The target is the S4 domain-containing protein YaaA from Streptococcus.

Target sequence: MDYKLFDDYITLQSLLKDQGIIQTGGAVKQFLAQHTVLLNGTEENRRGKKLYRGDVIEIPGINTSISISSPSVDEMKEYQKDLIEKERLAKKIKELNKENKKQKTAIRFPGT

Starting antibody Fv, numbered sequentially along each chain: VH: EVTLKESGPALVKPTQTLTLTCTFSGFSMSDATVVVGWIRQPPGKALEWLANIWGLDRKQYNPSLKNRLTISKDTSKNQVVLTMTNMDPVDTATYYCARIKRGAFDVWGQGTMVTVSS VL: DIQMTQSPSSLSASVGDRVTITCLASEDIGRGLAWYQQKPGKAPKLLIYALNSLQSGVPSRFSGSGSGTDYTLTISSLQPEDFATYYCQQAKGQPLTFGGGTKVEIK

Predicted starting complex, target first:
């Protein structure tokens, strides 16, 4: 499995949640107590451990390996483009909701 | 089937550089999480870990060997190469390459005996 | 470095015996332990990984146990093919380190 890290780091707990390995924060302590987690070939049991690009996580009990990789230049460009488009659409929806409220307010005044 | 095989010189003179090649099949280092390592065993003595390399090109070395080691890979050839500088008679050993999974060396090559002598 | 001390260094046993081999770690290694079997002139063979998980193809008479610093390999009923040298290995910290070995011989 490959996890593309767009931020500076991800914690072990957040990675386990992102990958669907644990479902709740309460499950992370029990999971780490019951399962061996290897970070770069040696055991790691700290849920707050910061993970960086180039790290490899292995969980033998569920036969899972995760590499933490850098996005490509094109992937980073597409990610930033998607964020800009999401912001643009969010602003457009806010303006449309504002316009709809103004129309409702005008209709409610009898003029009637 | 997973297999690994070591190749290199059987005899090396003191101060020379040893180059060993591990050629493997049944898996690929295009998988970023795959790990191949090197271990040596002097005659009649215990095993000593030397170095690991991951498919994503992460490398680890035994610090006791004072930067004498260099590990590299050629993913397209299914090869991992170990270079060890300034060889000494105490470095006489059988050298193994092995795949690492779940914190253990799960498949080993047959080993290659390297003798360091004048 | 995490030191692994194996005991005994050698033992003699008969076919059918229960054999116990111990590894003592210089610090808590959790579940990060593996066991190997090595016959003369051959490469080591992985028996057990992650403390007590049996490698595929390894007979169920082999088992691993332990916690903290004390770890044990048990062979429940020794077979003729089990006469070999056994090594433990820790995967808790770097460098990866092996025990000194335990030679199991025919009595």
């Amino acid at each position: 499995m490959d996890y593309k890290l767009f931020d500076d780091y991800i914690t072990l707990q957040s990675l386990l949640k992102d990958q669907g390995i644990i479902q709740t924060g309460g499950a992370v302590k029990q999971f780490l107590a019951q399962h061996t987690v290897l970070l770069n070939g040696t055991e790691e049991n700290r849920r707050g451990k910061k993970l960086y690009r180039g790290d490899v996580i292995e969980i033998p009990g569920i036969n899972t390996s995760i590499s933490i990789s850098s996005p490509s230049v094109d992937e980073m460009k597409e990610y930033q483009k998607d964020l800009i488009e999401k912001e643009r659409l969010a602003k457009k929806i806010k303006e449309l909701n504002k316009e709809n409220k103004k129309q409702k307010t005008a209709i409610r005044f009898p003029g009637t | 089937e997973v297999t690994l095989k070591e190749s290199g010189p059987a005899l090396v003179k003191p101060t020379q550089t040893l180059t060993l090649t591990c050629t493997f099949s049944g898996f690929s280092m295009s998988d970023a999480t795959v790990v191949v390592g090197w271990i040596r065993q002097p005659p009649g003595k215990a095993l000593e870990w030397l170095a690991n390399i991951w498919g994503l090109d992460r490398k680890q070395y035994n610090p006791s060997l004072k930067n004498r080691l260099t590990i590299s890979k050629d993913t397209s050839k299914n090869q991992v190469v170990l270079t060890m500088t300034n060889m000494d008679p105490v470095d006489t050993a059988t050298y193994y390459c092995a795949r690492i999974k779940r914190g253990a060396f799960d498949v080993w090559g047959q080993g290659t005996m390297v003798t360091v002598s004048s | 470095d995490i030191q692994m001390t194996q005991s005994p260094s050698s033992l003699s046993a008969s076919v059918g015996d229960r054999v116990t081999i111990t590894c003592l770690a210089s610090e808590d290694i959790g579940r990060g332990l593996a066991w190997y079997q090595q016959k003369p002139g051959k490469a080591p063979k992985l028996l057990i990984y992650a403390l007590n998980s049996l490698q595929s193809g390894v007979p169920s008479r082999f088992s691993g146990s332990g916690s903290g610093t004390d770890y044990t390999l048990t062979i429940s009923s020794l077979q003729p093919e089990d006469f070999a040298t056994y090594y433990c290995q820790q995967a808790k910290g770097q460098p990866l380190t092996f025990g000194g070995g335990t030679k199991v011989e025919i009595k």

All structures and binding effects described here are computed predictions, not experimental measurements.

The first trial is VH R58L, and predicted affinity decreases sharply. Arg58, in CDR-H2, forms a salt bridge with target Asp55, hydrogen-bonds to the backbone of target Gly54, and lies against target Asn40 while bonding to it too. Leucine can supply neither the charge nor the hydrogen bonds, which probably explains why the variant has no reliable binding mode.

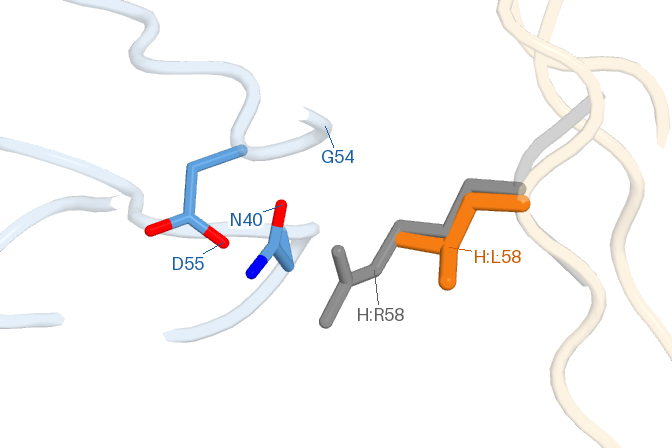
VH R58L is overlaid on the earlier pose, with the old side chain in gray, the new one in orange, and target Asn40, Gly54 and Asp55 in blue. Only one of the repeated predictions is pictured each time, with dashes for its possible hydrogen bonds; the text goes by what most predictions agree on, which may be fewer bonds.

VL I29N leaves predicted affinity about where it was. This CDR-L1 residue only grazes target Glu43, whether hydrophobic or polar, so the interface seems to ask little of it. The starting design is kept.

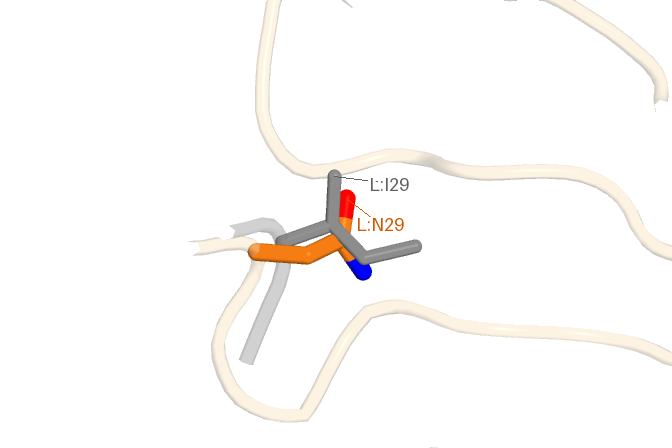
VL I29N is shown with no target residue near enough to draw.

VH G103R is predicted to diminish binding greatly. Gly103 in CDR-H3 just reaches target Leu38 and Glu58, and with arginine there the Fv cannot be placed with confidence. A nearby glutamate might look inviting for a positive charge, but there is probably no room for so long a side chain.

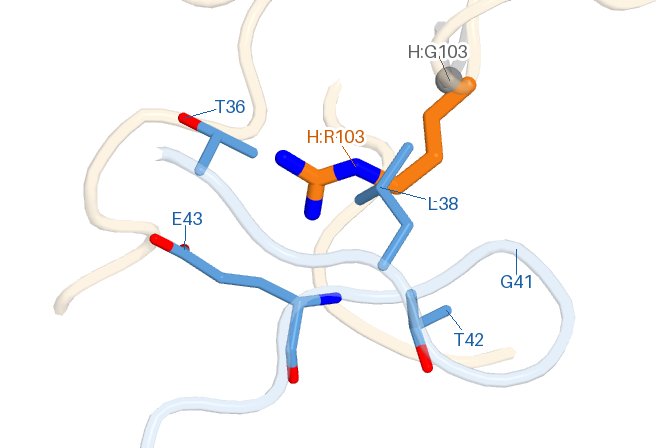
VH G103R is overlaid on the earlier pose, near target Thr36, Leu38 and Glu43.

With VH R58T, predicted affinity decreases steeply, and no dependable pose emerges. Threonine can hydrogen-bond, but it is neutral and presumably too short to span target Asn40, Gly54 and Asp55. Together with the leucine result, this suggests that the site depends on arginine's reach and charge.

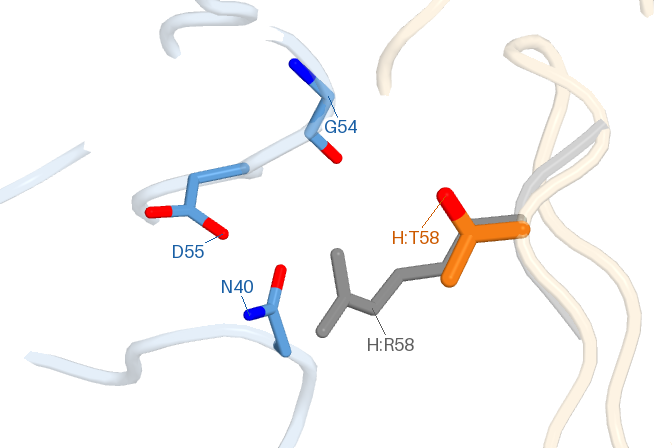
VH R58T is superimposed on the earlier pose beside target Asn40, Gly54 and Asp55.

The pair VH K101N + VL A91Y brings a large decrease in predicted affinity. VH Lys101 only brushes target Glu58, while VL Ala91, in CDR-L3, bonds backbone to backbone with target Glu43. Tyrosine may crowd that close approach, or the lysine's charge may be missed, but the pose is uncertain and the swaps cannot be separated.

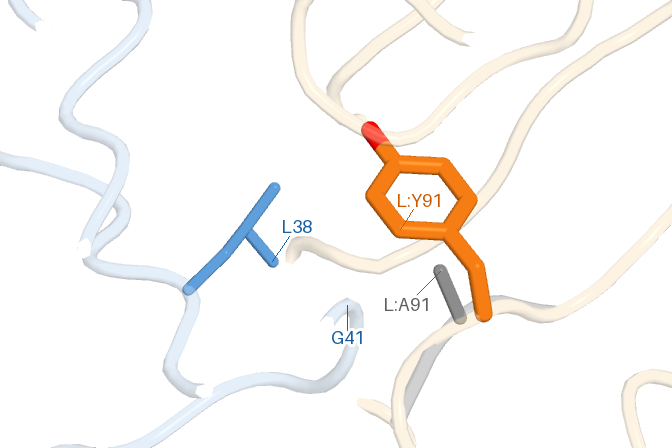
VL A91Y is overlaid on the earlier pose, with target Leu38 and Gly41.

VH T33N + VL K92Y is predicted to diminish binding. VH Thr33, in CDR-H1, rests on the target's strand residues Val56, Ser65 and Ser67, whereas VL Lys92 skims target Thr42, Glu43 and Asn45. Losing threonine's methyl group could loosen the fit on the strands, although without a trustworthy structure either swap could be responsible.

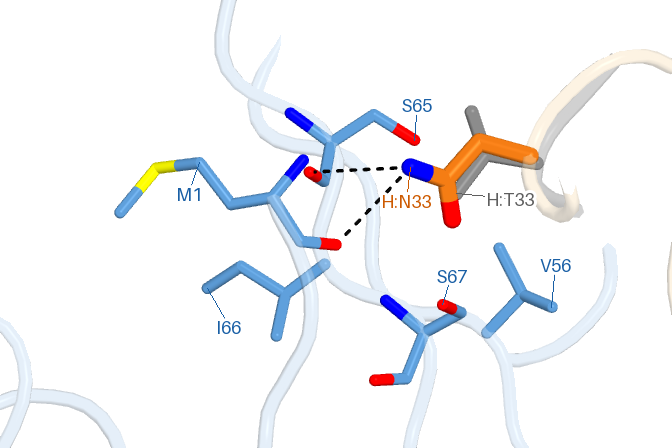
VH T33N appears with target Val56, Ser65 and Ser67.

The next trial, VH R102F, increases predicted affinity. Arg102 in CDR-H3 hydrogen-bonds through its backbone to target Glu58 and leans on Pro60. Phenylalanine keeps both contacts and also packs against target Glu58, Ile59 and Asn63, so a flat ring seems to cover this patch better than a flexible, charged chain. Elsewhere, VH Trp54 now meets target Gly41, VL Arg31 meets target Gln34 and VL Tyr49 meets target Pro60, while VH Leu56 loses target Val56. This becomes the best design so far.

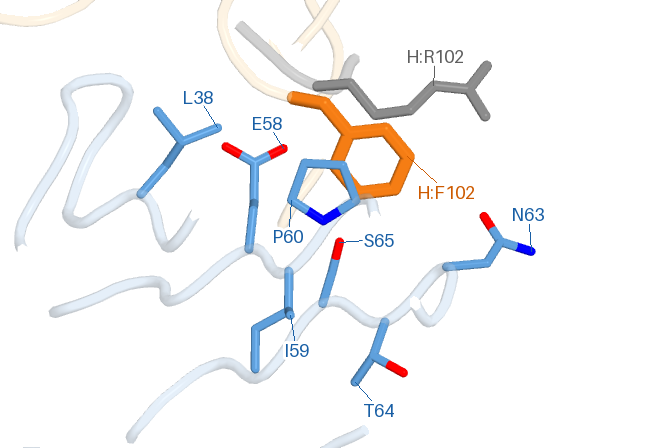
VH R102F is shown among target Glu58, Ile59, Pro60 and Asn63.

On that background, VH I100F is predicted to boost binding. Ile100, also in CDR-H3, makes no lasting contact with the target, but phenylalanine reaches target Gly41. Glycine leaves its backbone exposed, which plausibly gives the ring a surface to lie on. Although VH Phe102 gives up its contact with target Ile59, both phenylalanines are carried forward.

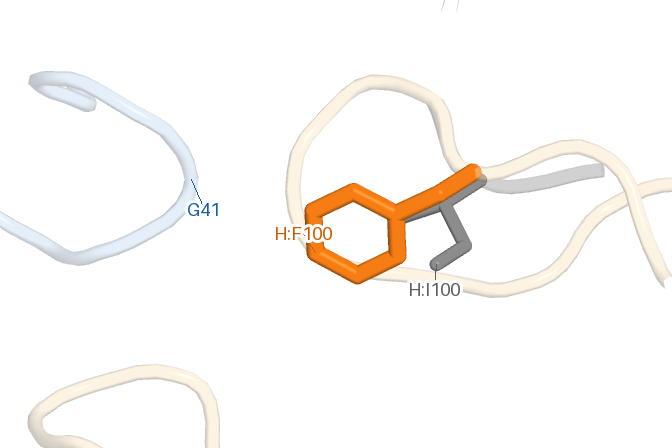
VH I100F is shown next to target Gly41.

Predicted affinity decreases with VL R31S + VL A91N. Ser31 in CDR-L1 preserves the arginine's hydrogen bonds to target Thr36 and Glu43 and adds a side-chain bond to Glu43, but no longer packs against Thr36. VL Asn91 keeps the backbone bond to target Glu43, and VL Gln94 gains contact with target Thr42. The lost packing or the larger residue at VL 91 may outweigh these additions.

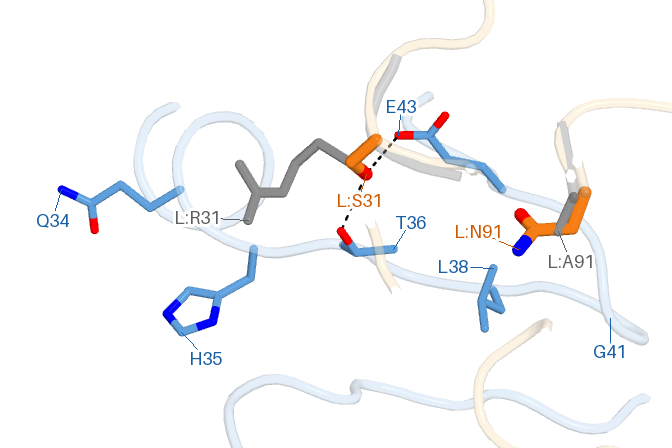
VL R31S + VL A91N are shown with target Thr36, Leu38, Gly41 and Glu43.

VH W54Y makes no appreciable difference to predicted affinity. Like tryptophan, tyrosine at this CDR-H2 position sits against target Asn40 and Val56, and it adds hydrogen bonds to the backbone of target Asn40 and Gly41. Those bonds may merely repay the cost of a smaller ring or of stripping water from the hydroxyl. Tryptophan stays.

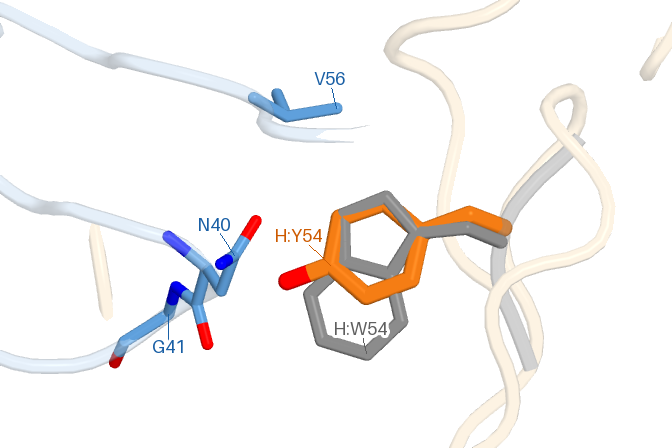
VH W54Y appears beside target Asn40, Gly41 and Val56.

The swap VL Y49D is predicted to diminish binding. Although it is a framework residue, Tyr49 lies against target Pro60, and aspartate makes no stable contact in its place. Aromatic rings pair well with proline, and a short carboxylate is probably a poor substitute.

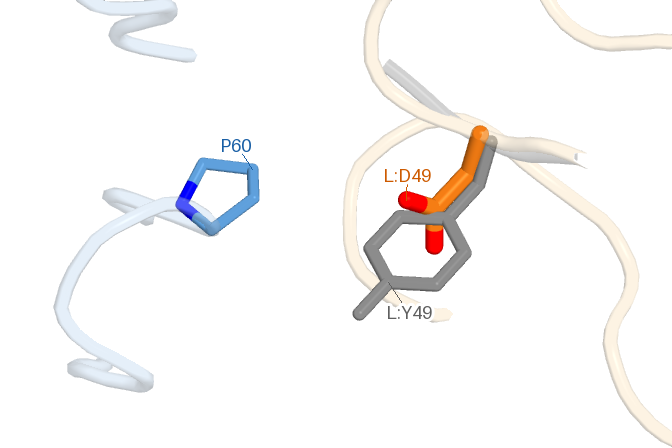
VL Y49D is shown with target Pro60.

With VH F102R, predicted affinity decreases. The restored arginine holds the backbone bond to target Glu58 and the contact with Pro60, but loses the ring's packing against target Glu58 and Asn63. VL Tyr49 and Ala50 also come away from target Pro60, and VL Arg31 stops resting on target Thr36, though VH Leu56 regains target Val56. The phenylalanine thus appears to help seat VL as well.

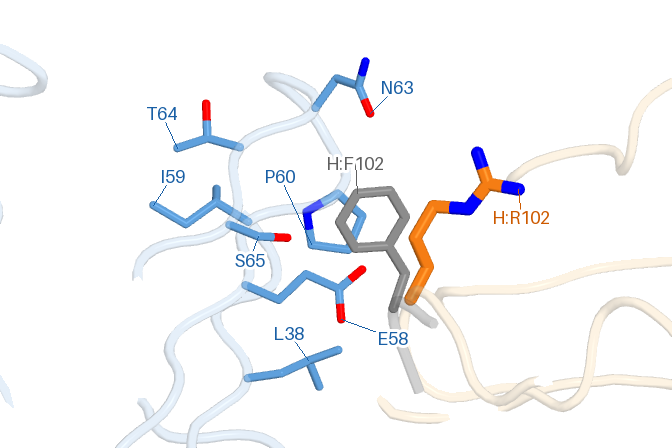
VH F102R is shown among target Glu58, Pro60 and Asn63.

VH W54Y + VH F102L is predicted to diminish binding severely. The original rings cover target Asn40 and Val56 and the patch around target Pro60, respectively, and the variant finds no convincing pose. Since W54Y alone is neutral, suspicion falls on leucine, hinting that hydrophobicity without a ring is insufficient at VH 102. The two swaps could also interact.

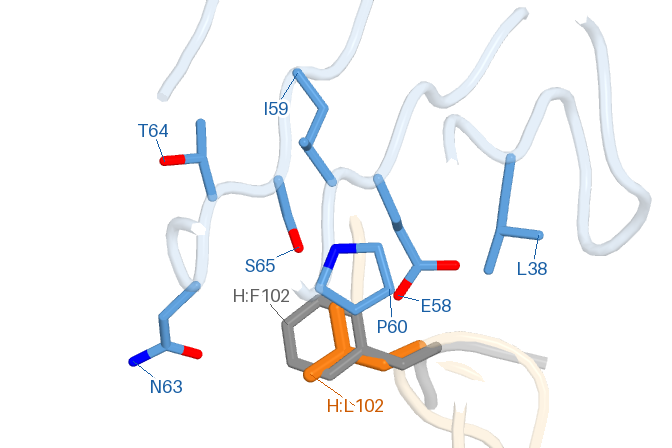
VH F102L appears with target Glu58, Ile59, Pro60 and Asn63.

For VH T33L + VL A50W, the decrease in predicted affinity is large. VH Thr33 fits against target Val56, Ser65 and Ser67, and VL Ala50, in CDR-L2, against target Thr36 and Pro60. Both swaps add bulk where a small residue already touches, so crowding at either site is plausible, but the modelled complex is too uncertain to show it.

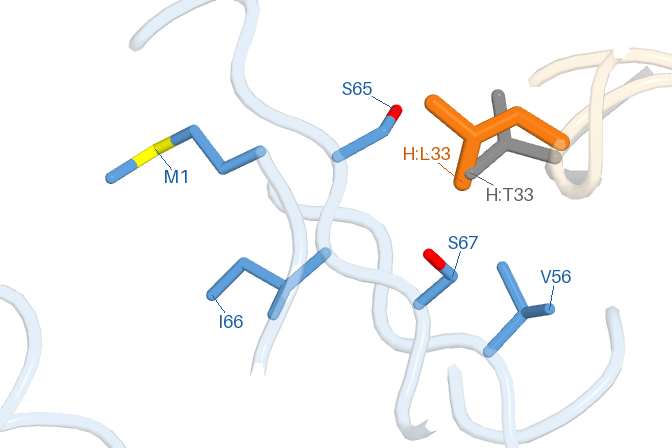
VH T33L is shown beside target Val56, Ser65 and Ser67.

Combining VL R31S + VL A50Y decreases predicted affinity sharply. Both original residues contact target Thr36, and the variant has no well-defined placement. R31S also features in an earlier loss, as does a large aromatic at VL 50, but neither is tested alone, so the blame cannot be assigned.

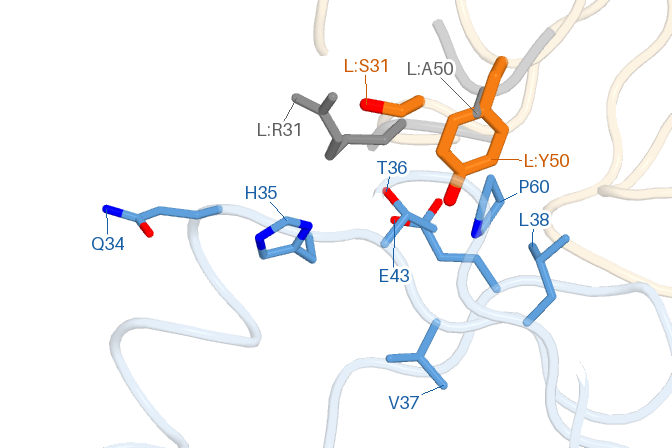
VL R31S + VL A50Y appear with target Thr36, Glu43 and Pro60.

After VL K92T, predicted affinity is essentially unchanged. Threonine replaces lysine's glancing contacts with a hydrogen bond and packing at target Glu43, and VL Gln94 picks up target Thr42. The contacts do not explain why no gain follows, and lysine is retained.

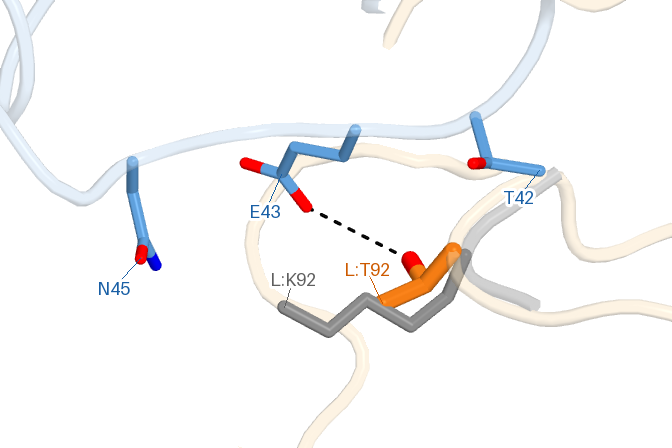
VL K92T is shown with target Thr42, Glu43 and Asn45.

VH V34A + VL G93Q is predicted to boost binding. Neither valine nor alanine at VH 34, in CDR-H1, engages the target steadily, and VL 93, in CDR-L3, only brushes target Thr42 before and after. The contacts offer no explanation; an effect on loop shape is possible, but neither swap can be credited alone. Both join the best design so far.

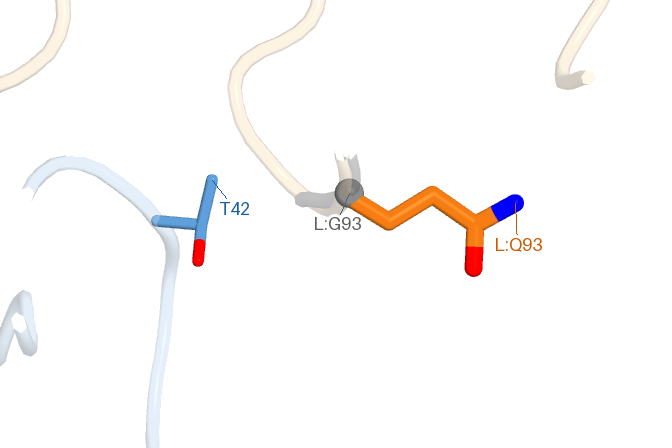
VL G93Q is shown near target Thr42.

VL L96Q decreases predicted affinity. Leu96 in CDR-L3 lightly touches target Thr42, glutamine lightly touches both that residue and target Gly41, and VH Thr33 gains contact with target Ser67. These small shifts do not account for the loss. This part of CDR-L3 commonly packs against VH, so a polar residue may unsettle the pairing of the chains. Leucine stays.

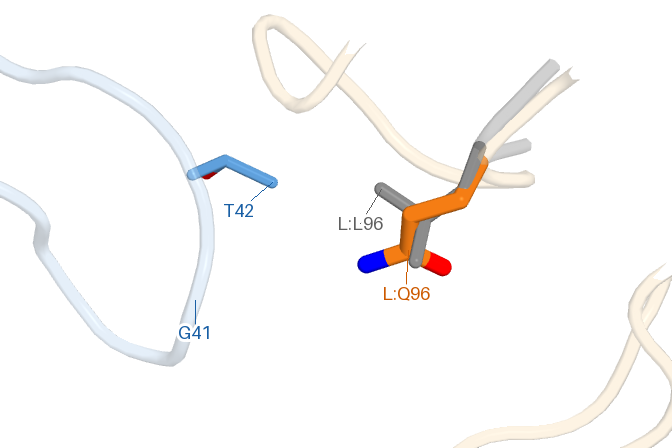
VL L96Q appears beside target Gly41 and Thr42.

The best design overall carries VH V34A + VH I100F + VH R102F + VL G93Q. Its predicted affinity is far higher than that of the start, and its interface is modelled with confidence.

Final sequence: VH: EVTLKESGPALVKPTQTLTLTCTFSGFSMSDATAVVGWIRQPPGKALEWLANIWGLDRKQYNPSLKNRLTISKDTSKNQVVLTMTNMDPVDTATYYCARFKFGAFDVWGQGTMVTVSS VL: DIQMTQSPSSLSASVGDRVTITCLASEDIGRGLAWYQQKPGKAPKLLIYALNSLQSGVPSRFSGSGSGTDYTLTISSLQPEDFATYYCQQAKQQPLTFGGGTKVEIK

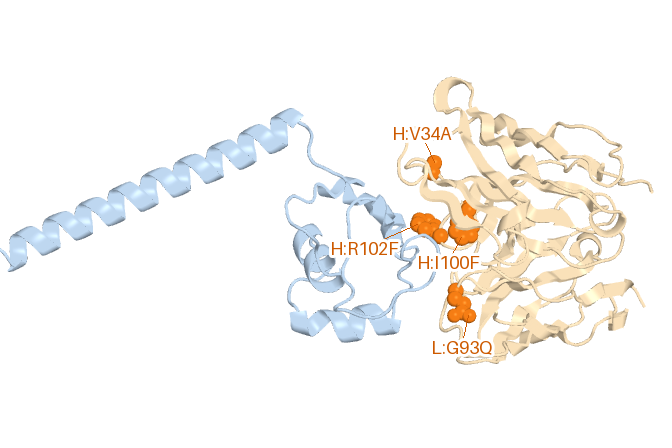
The whole final complex is shown with the target in pale blue, the binder in pale orange, and the side chains that differ from the start as orange spheres.

Against YaaA, the predictions favor a polar anchor accompanied by aromatic packing. The anchor is VH Arg58, long and positive, which engages target Asn40, Gly54 and Asp55 while VH Gln60 bonds to the backbone of target Asn40. The preferred rings are phenylalanine at VH 102 on target Glu58, Pro60 and Asn63, phenylalanine at VH 100 on target Gly41, tyrosine at VL 49 on target Pro60, and either tryptophan or tyrosine at VH 54 on target Asn40 and Val56. VL Arg31 holds target Thr36, and the backbones of VL Arg31, Gly32 and Ala91 bond to target Glu43.

The predictions also favor keeping VH Gly103, VL Leu96 and the pair VH Ala34 and VL Gln93. On the weaker evidence of combined swaps, small residues suit VH 33, VL 50 and VL 91. The changes to avoid are a short, neutral residue at VH 58, loss of the ring at VH 102 or VL 49, and added bulk where small residues already meet the target. Extra hydrogen bonds, where they appear in these trials, bring no gain in predicted affinity.